Student: The target is a ubiquitin-like domain-containing protein from unclassified Candidatus Micrarchaeota.

Target sequence: MSEFNIKVTQTTSGKEIILAVEGDYSVSSVLEVLAENLHLKDRFVLATKENKILNPDMTLEEAEIKENQELLLIPDPTGG

Starting nanobody, numbered sequentially along the chain: QVQLQESGGGLVQPGGSLRLSCAASGSLSSLDILGWYRQDPGKGRELVALIFSSGTEVYAGSVKGRFTISRDNAKNTVYLEMSSLKPEDTAVYYCNAYKFVNDNEFEDFWGQGTQVTVSS

A model of the two together, with the target as the first chain:
């Protein structure tokens, strides 16, 4: 799997981060990296701009995430 | 579709208080996350406060201890009680709601915003 970039917008702050990833990364692994880099204290989910929530157990390839994909980091309804 | 309408904004002196209201056209109890965001011109929206259906409240560090989010399901209204207001709190305040649909989709709803200006 070749490395590619995705852009993630944290909806609670408007911060944007560009993250280098590979297709075999799991969504949950990406969430962990984001939580560390953004110092997240609450729970979040990743979603597409089409309002689809990514399943944490899927890989980025399985979720059809491609180079320069824009994703949203939104509050997890179970969080809080 | 839920519609949200804010009210209660205005001009206030530093140290003053305001209560913002957000009226919903549908039942608040069907919404999973309710919140307030604010935005300065030319900047992105930033979180002020959230209230989850569990009753858990989350606040931005800059407003914790000064602002309180609450909800009144009977009136279908979300509130933001603001006290000890500072010039830095000047912004357009937006009411927001999330509804999570099935296991893989969400809907988000936004009000039109209400201006709060804190100025000496």
């Amino acid at each position: 799997m070749s490395e590619f970039n995705i852009k993630v917008t944290q909806t609670t702050s408007g911060k944007e981060i560009i993250l280098a990833v590979e297709g075999d990364y799991s969504v949950s692994s990406v969430l962990e990296v984001l939580a560390e880099n953004l110092h997240l204290k609450d729970r979040f989910v990743l979603a597409t701009k089409e309002n689809k929530i990514l399943n944490p157990d899927m890989t980025l390839e399985e979720a059809e995430i491609k180079e320069n994909q824009e994703l949203l980091l939104i509050p997890d309804p179970t969080g809080g | 579709q839920v519609q949200l309408q804010e009210s209660g904004g205005g001009l206030v002196q530093p140290g003053g208080s305001l209560r913002l209201s957000c009226a919903a056209s549908g039942s608040l109890s069907s919404l999973d996350i309710l919140g307030w965001y604010r935005q300065d011109p030319g900047k992105g929206r930033e979180l002020v406060a959230l209230i989850f259906s569990s009753g858990t409240e989350v606040y931005a560090g800059s407003v914790k201890g000064r602002f309180t989010i609450s909800r009144d399901n009977a009136k279908n209204t979300v509130y933001l009680e603001m006290s000890s207001l500072k010039p830095e709190d000047t912004a357009v305040y937006y009411c927001n709601a999330y509804k999570f649909v099935n296991d893989n989709e969400f809907e988000d709803f936004w009000g039109q915003g209400t201006q709060v200006t804190v100025s000496s």

Tutor: All the structures and outcomes here are model predictions, untested by experiment.

Student: Would you keep the Phe52Pro variant or drop it?

Tutor: Drop it; predicted binding suffers badly. The binder's Phe52, in CDR2, lies against the target's Pro77, Gly79 and Gly80. With proline, no reliable pose emerges. Glycines leave their backbone exposed, so a broad, flat ring probably covers them in a way proline cannot.

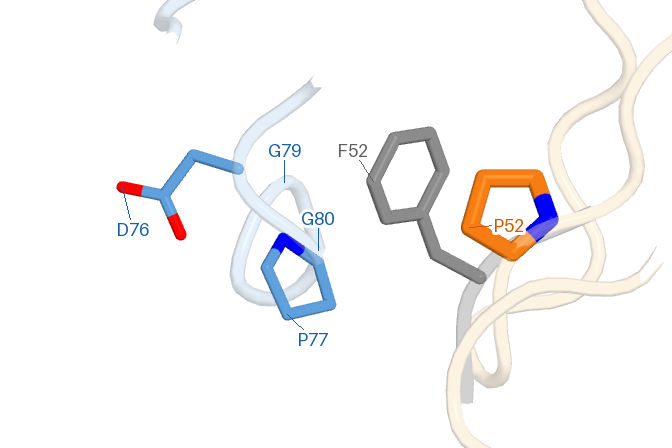
Phe52Pro beside target Asp76, Pro77, Gly79 and Gly80, with the old side chain gray, the new one orange and target residues blue. These views use one predicted model apiece and draw its polar contacts as dashes; only those that persist from model to model count as bonds in the text.

Student: How would you classify Asn104Asp: affinity-enhancing, affinity-reducing or neutral?

Tutor: Affinity-enhancing in the model, so it becomes the baseline. Either residue at this CDR3 position forms a backbone hydrogen bond with target Ile53, while binder Val58 loses its packing against target Asp42. These contacts don't explain the gain.

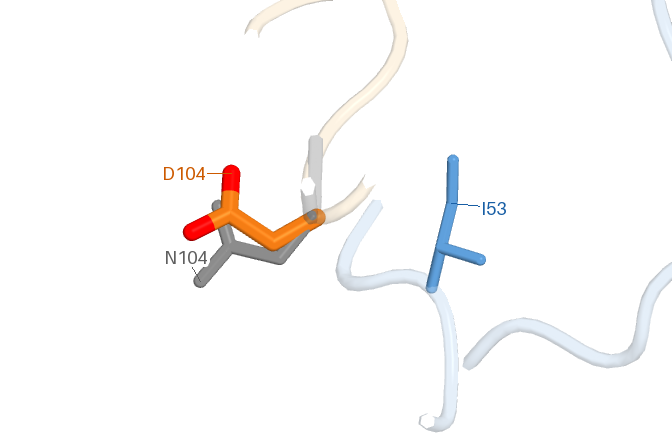
Asn104Asp beside target Ile53.

Student: What does Asp104Tyr/Glu105His do to recognition of the target?

Tutor: Predicted recognition improves, and both edits join the baseline. Tyr104 keeps the backbone bond to target Ile53. Position 105 trades a salt bridge with target Lys52 for packing against target Asn51 and a hydrogen bond to its backbone. That trade may help, but the edits' contributions can't be separated.

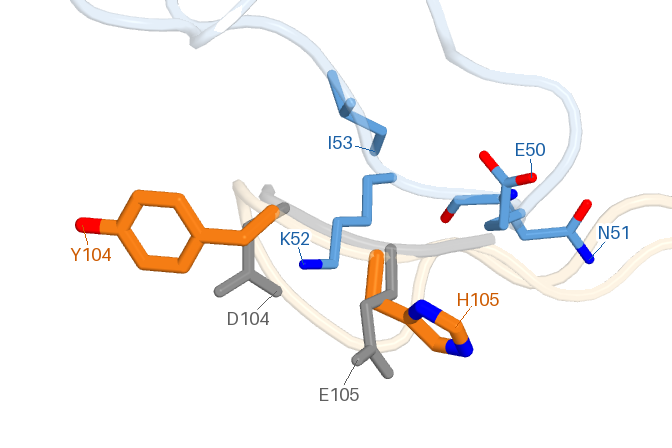
Asp104Tyr/Glu105His beside target Glu50, Asn51, Lys52 and Ile53.

Student: Can Phe52Gln/Phe100Trp/Phe106Tyr be regarded as beneficial?

Tutor: No, it is predicted to be highly detrimental, with no dependable pose. Besides replacing the Phe52 ring, it enlarges two CDR3 residues. In the baseline, Phe100 contacts target Ile53, Ile74 and Pro77, and Phe106 contacts target Ala47, Asn51, Ile53 and Ile74. Bulkier or more polar groups may fit this largely hydrophobic surface poorly.

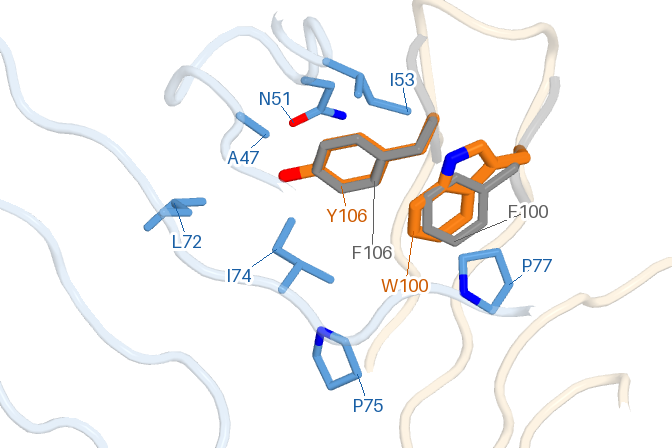
Phe100Trp and Phe106Tyr with target residues including Ala47, Asn51, Ile53, Ile74 and Pro77.

Student: Does Phe52Gly compromise binding relative to the baseline?

Tutor: Yes, severely, according to the model, which finds no convincing pose. Glycine leaves no side chain to cover target Pro77, Gly79 and Gly80, suggesting that the ring itself matters.

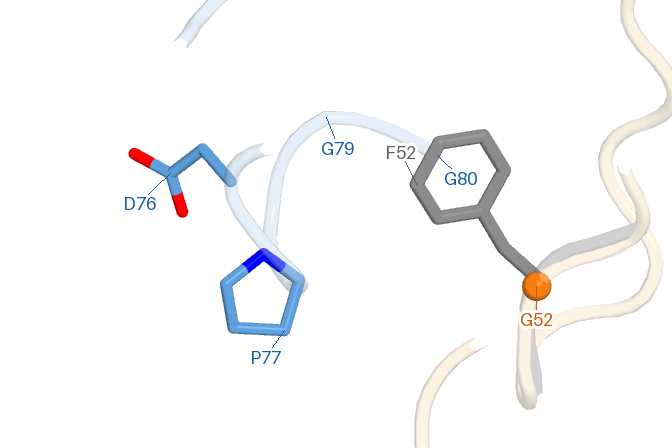
Phe52Gly laid onto the baseline pose, beside target Asp76, Pro77, Gly79 and Gly80.

Student: Would you keep or drop Phe52His/Tyr104Leu?

Tutor: Drop it; predicted binding suffers. His52 still touches target Gly79, and hydrogen-bonds to Asp42 and the backbones of Asp76 and Gly79, but no longer packs against Pro77 or Gly80. Leu104 retains the backbone bond to target Ile53. The polar contacts may not repay the lost packing, though Leu104 could also be responsible.

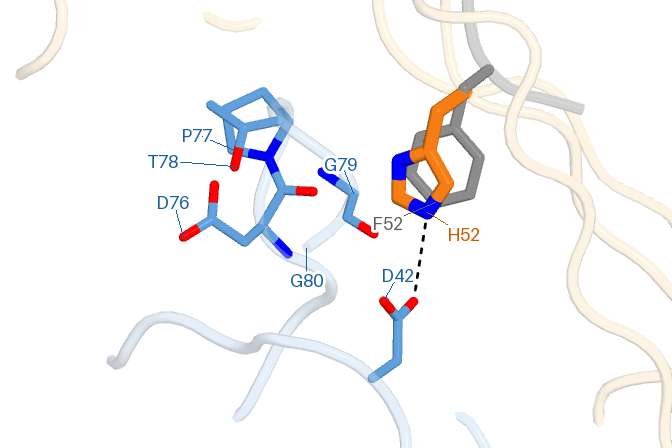
Phe52His beside target Asp42 and the stretch from Asp76 to Gly80.

Student: How would you classify Ile33Leu/Asn102Leu?

Tutor: Strongly affinity-reducing, as modelled. Ile33, in CDR1, touches target Pro75 and Pro77, whereas leucine reaches only Pro75. Position 102, in CDR3, loses its faint contact with target Ile53. New contacts form elsewhere, but binder Tyr98 loses Pro75 and Phe100 loses Ile74. Isoleucine's branching may fit the prolines better.

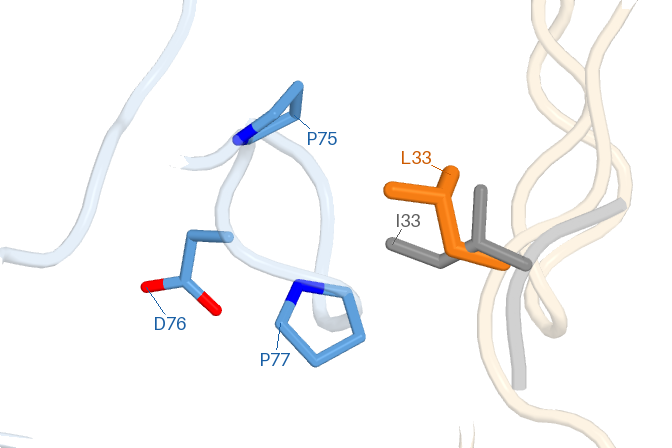
Ile33Leu beside target Pro75, Asp76 and Pro77.

Student: How does Leu50Val/Phe52Ile/Tyr98Asn affect recognition?

Tutor: Predicted recognition suffers greatly, and the pose becomes uncertain. In the baseline, CDR2's Leu50 rests on target Pro75, and CDR3's Tyr98 on Ile74 and Pro75. Shrinking both along with Phe52 probably removes too much hydrophobic contact.

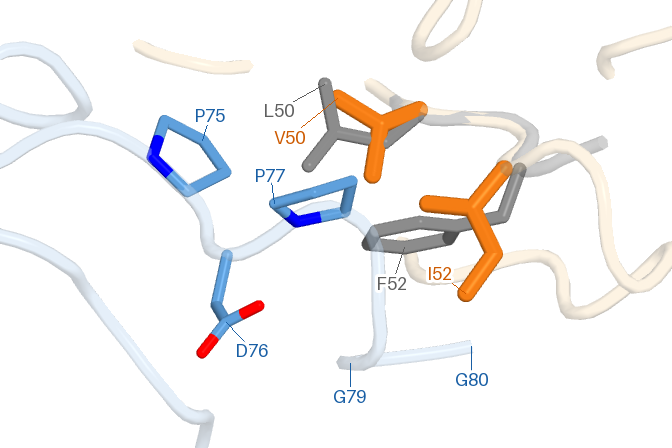
Leu50Val and Phe52Ile laid onto the baseline pose, near target Pro75, Asp76, Pro77, Gly79 and Gly80.

Student: Is Asp103His beneficial for engaging the target?

Tutor: No, it is predicted to be detrimental. Both residues at this CDR3 position only graze target Ile53, so the contacts offer no explanation.

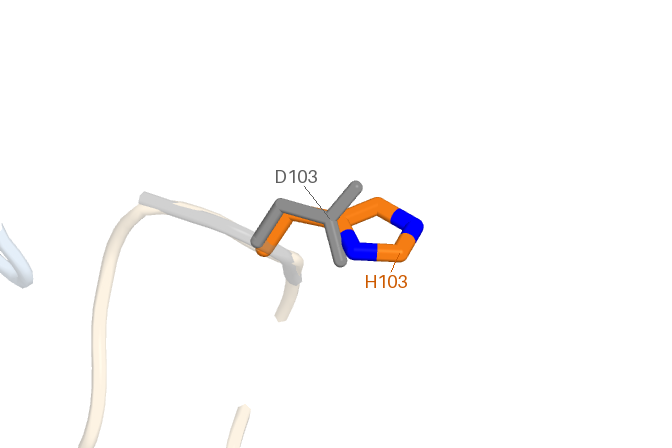
Asp103His, with no target residue close enough to be drawn.

Student: Does Tyr104Arg compromise binding?

Tutor: Yes, the predicted loss is large. The backbone bond to target Ile53 persists, so contacts don't account for it. A positive charge might be unwelcome near target Lys52, but that is conjecture.

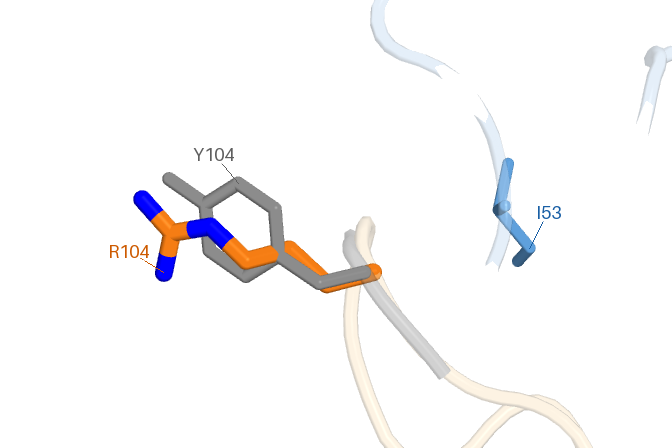
Tyr104Arg beside target Ile53.

Student: Would you keep or drop Phe52Leu/Phe106Tyr?

Tutor: Drop it; predicted binding falls sharply. Leu52 touches target Pro75 instead of Pro77, Gly79 and Gly80. Tyr106 keeps the old contacts, adding target Lys52 and a hydrogen bond to Thr48's backbone. But the pose shifts: binder Ile33 loses Pro77, Leu50 loses Pro75, and framework Leu47 loses its backbone bond to target Thr12. Local gains seem unable to offset that rearrangement.

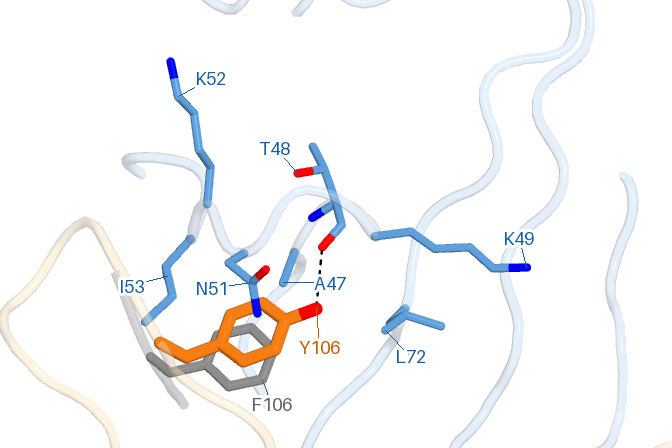
Phe106Tyr with target residues including Ala47, Thr48, Asn51, Lys52 and Ile53.

Student: Where does Tyr98Thr fall: enhancing, reducing or neutral?

Tutor: Strongly affinity-reducing in the prediction, with no trustworthy pose. Threonine is probably too short to replace the ring's packing against target Ile74 and Pro75.

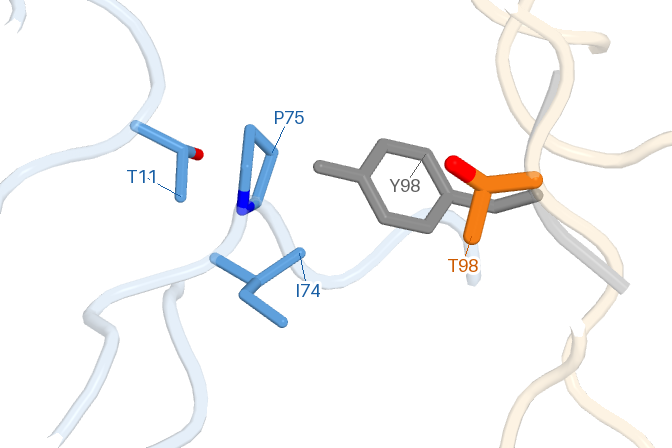
Tyr98Thr beside target Thr11, Ile74 and Pro75.

Student: Could you help me understand how Ile33Leu/Phe106His affects recognition?

Tutor: Modelled recognition suffers heavily, and no clear pose remains. Histidine puts a smaller, polar ring where Phe106 meets target Ala47, Ile53 and Ile74, which may suit them poorly. Leu33 could contribute too, by fitting the target's prolines less well.

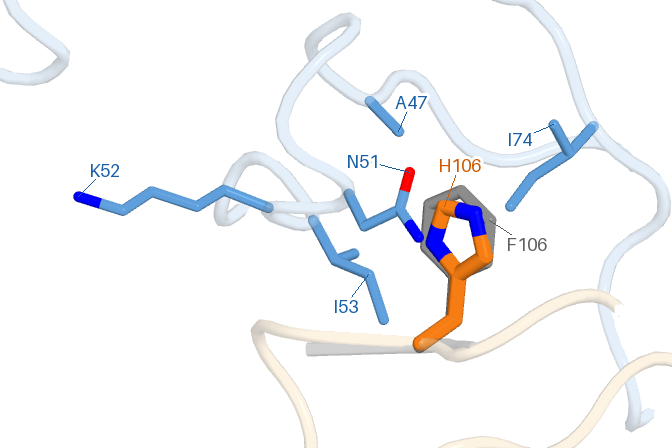
Phe106His laid onto the baseline pose, beside target Ala47, Asn51, Lys52, Ile53 and Ile74.

Student: Can Ser54Gly/Tyr98Ile be considered beneficial?

Tutor: No, it is predicted to be very detrimental, leaving the pose unresolved. Ser54, in CDR2, only brushes target Gly80, so losing Tyr98's ring against target Ile74 and Pro75 is the likelier cause. Hydrophobicity alone may not suffice there.

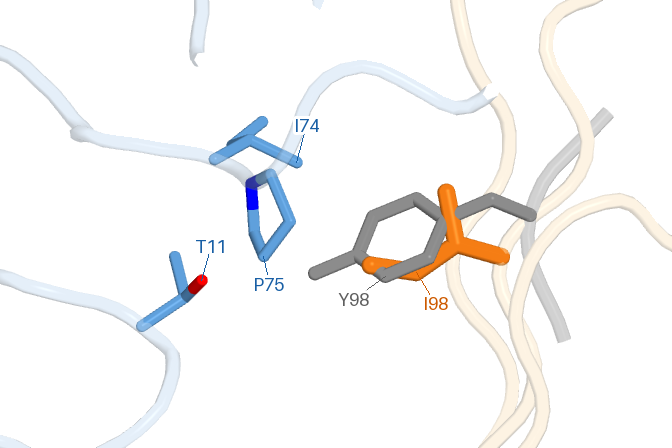
Tyr98Ile beside target Thr11, Ile74 and Pro75.

Student: Does Asp108Leu compromise binding relative to the baseline?

Tutor: Yes, the model predicts a steep decline and no reliable pose. Asp108, in CDR3, hydrogen-bonds to target Asn51. Leucine's side chain cannot, which may loosen this edge of the interface.

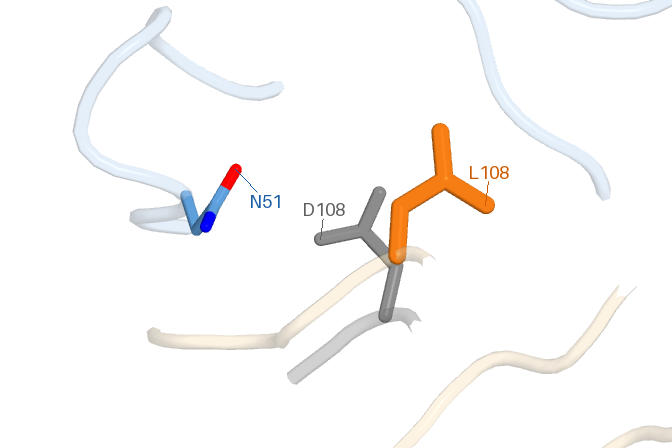
Asp108Leu beside target Asn51.

Student: Would you keep or drop Val58Lys/Tyr104Asn/His105Glu?

Tutor: Keep it as the baseline; predicted binding improves. In CDR2, Val58 hardly reaches target Asp42, whereas the long, positive Lys58 forms a salt bridge with it and hydrogen-bonds to the backbone of target Gly79. Asn104 keeps the backbone bond to Ile53, while Glu105 gives up histidine's bond to Asn51 and makes only light contact. Those two edits restore the starting residues, leaving Lys58 as the sole difference from the start, so it is the likely source of the gain.

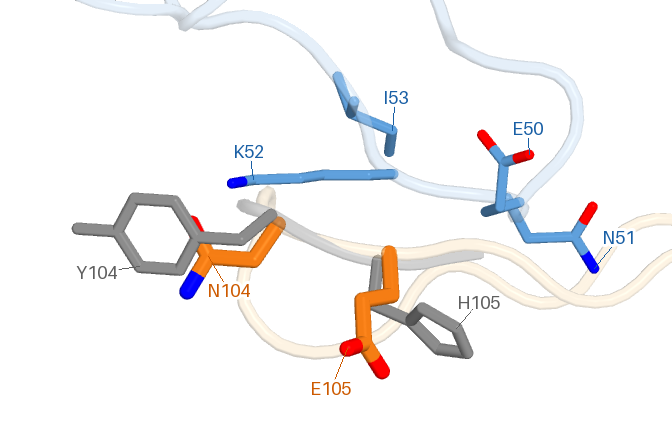
Tyr104Asn and His105Glu beside target Glu50, Asn51, Lys52 and Ile53.

Student: How would you classify Phe52His/Phe106His?

Tutor: Strongly affinity-reducing by prediction, without a credible pose. Both the ring on target Pro77, Gly79 and Gly80 and the ring on Ala47, Ile53 and Ile74 become smaller and more polar, plausibly weakening two patches at once.

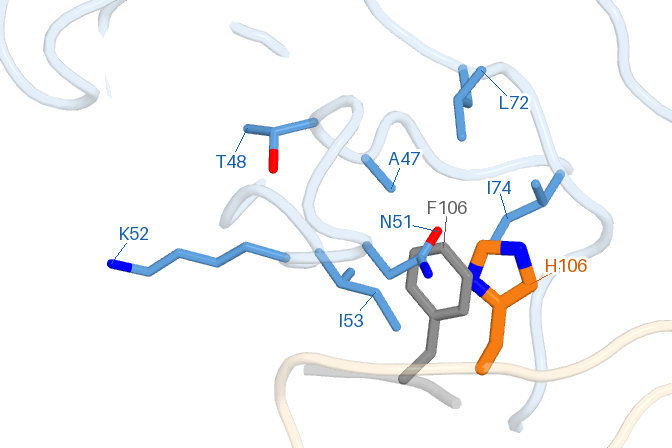
Phe106His with target residues including Ala47, Asn51, Ile53 and Ile74.

Student: What does Lys99Tyr do to recognition?

Tutor: Predicted recognition improves, making this the baseline. Neither residue at this CDR3 position contacts the target consistently, though binder Ser54 gains a hydrogen bond to the backbone of target Gly80. The effect is presumably indirect, perhaps through the loop shape between Tyr98 and Phe100.

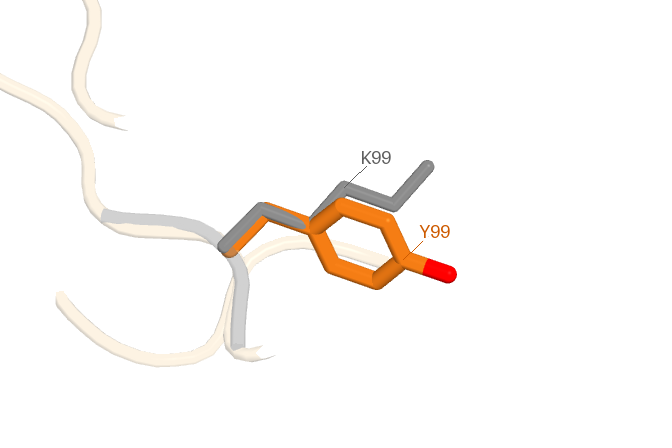
Lys99Tyr, with no target residue close enough to be drawn.

Student: Is Phe52Ser/Lys58Tyr beneficial?

Tutor: No, it is predicted to be highly detrimental. Ser52 makes no lasting target contact. Tyr58 touches target Thr12 and Pro75 and hydrogen-bonds to Asp42, but the salt bridge and Gly79 bond disappear. The pose shifts, again costing the Ile33 contact with target Pro77, the Leu50 contact with Pro75 and Leu47's backbone bond to Thr12.

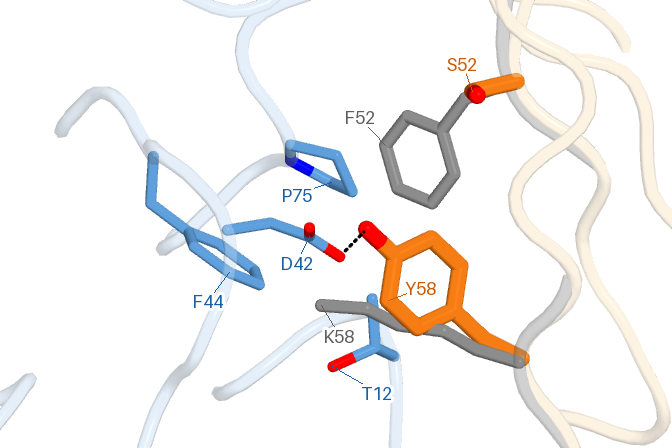
Phe52Ser/Lys58Tyr with the baseline binder laid onto the new pose, near target Thr12, Asp42, Phe44 and Pro75.

Student: Which design is best overall?

Tutor: The one carrying Val58Lys/Lys99Tyr relative to the start. Its predicted binding is far better, and its interface is modelled with confidence.

Final sequence: QVQLQESGGGLVQPGGSLRLSCAASGSLSSLDILGWYRQDPGKGRELVALIFSSGTEKYAGSVKGRFTISRDNAKNTVYLEMSSLKPEDTAVYYCNAYYFVNDNEFEDFWGQGTQVTVSS

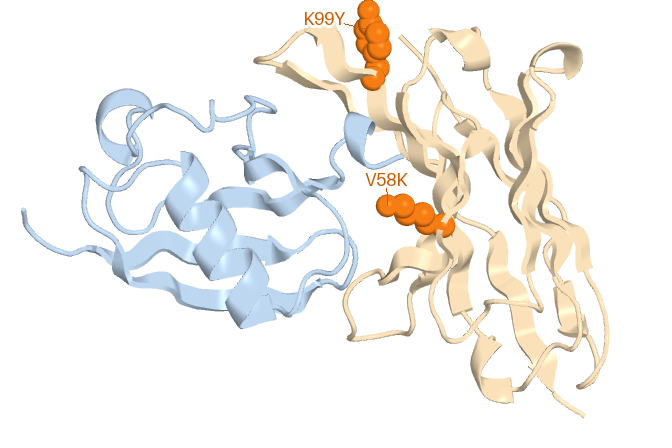
The final complex, with the target pale blue, the binder pale orange and side chains differing from the start as orange spheres.

Student: What does this target want from a binder?

Tutor: The predictions favor hydrophobic cover over target Ile53, Ile74, Pro75 and Pro77, continuing onto Gly79 and Gly80. The binder's Phe52 and Tyr98 have the clearest support, since single replacements at either position fare much worse. Ile33, Leu50, Phe100 and Phe106 complete that surface, though they are only changed alongside other residues.

Around it, the predictions favor Lys58 opposite target Asp42, Asp108 for hydrogen bonding to target Asn51, Asp over His at 103, and Tyr over Lys at 99. The final design also has backbone bonds from binder residues 47, 104 and 106 to target Thr12, Ile53 and Asn51, respectively, and a salt bridge from Glu105 to target Lys52. Position 104 accepts several side chains, but arginine is disfavored. Above all, the predictions argue against trading the central aromatic rings for smaller or more polar groups, even when new hydrogen bonds appear.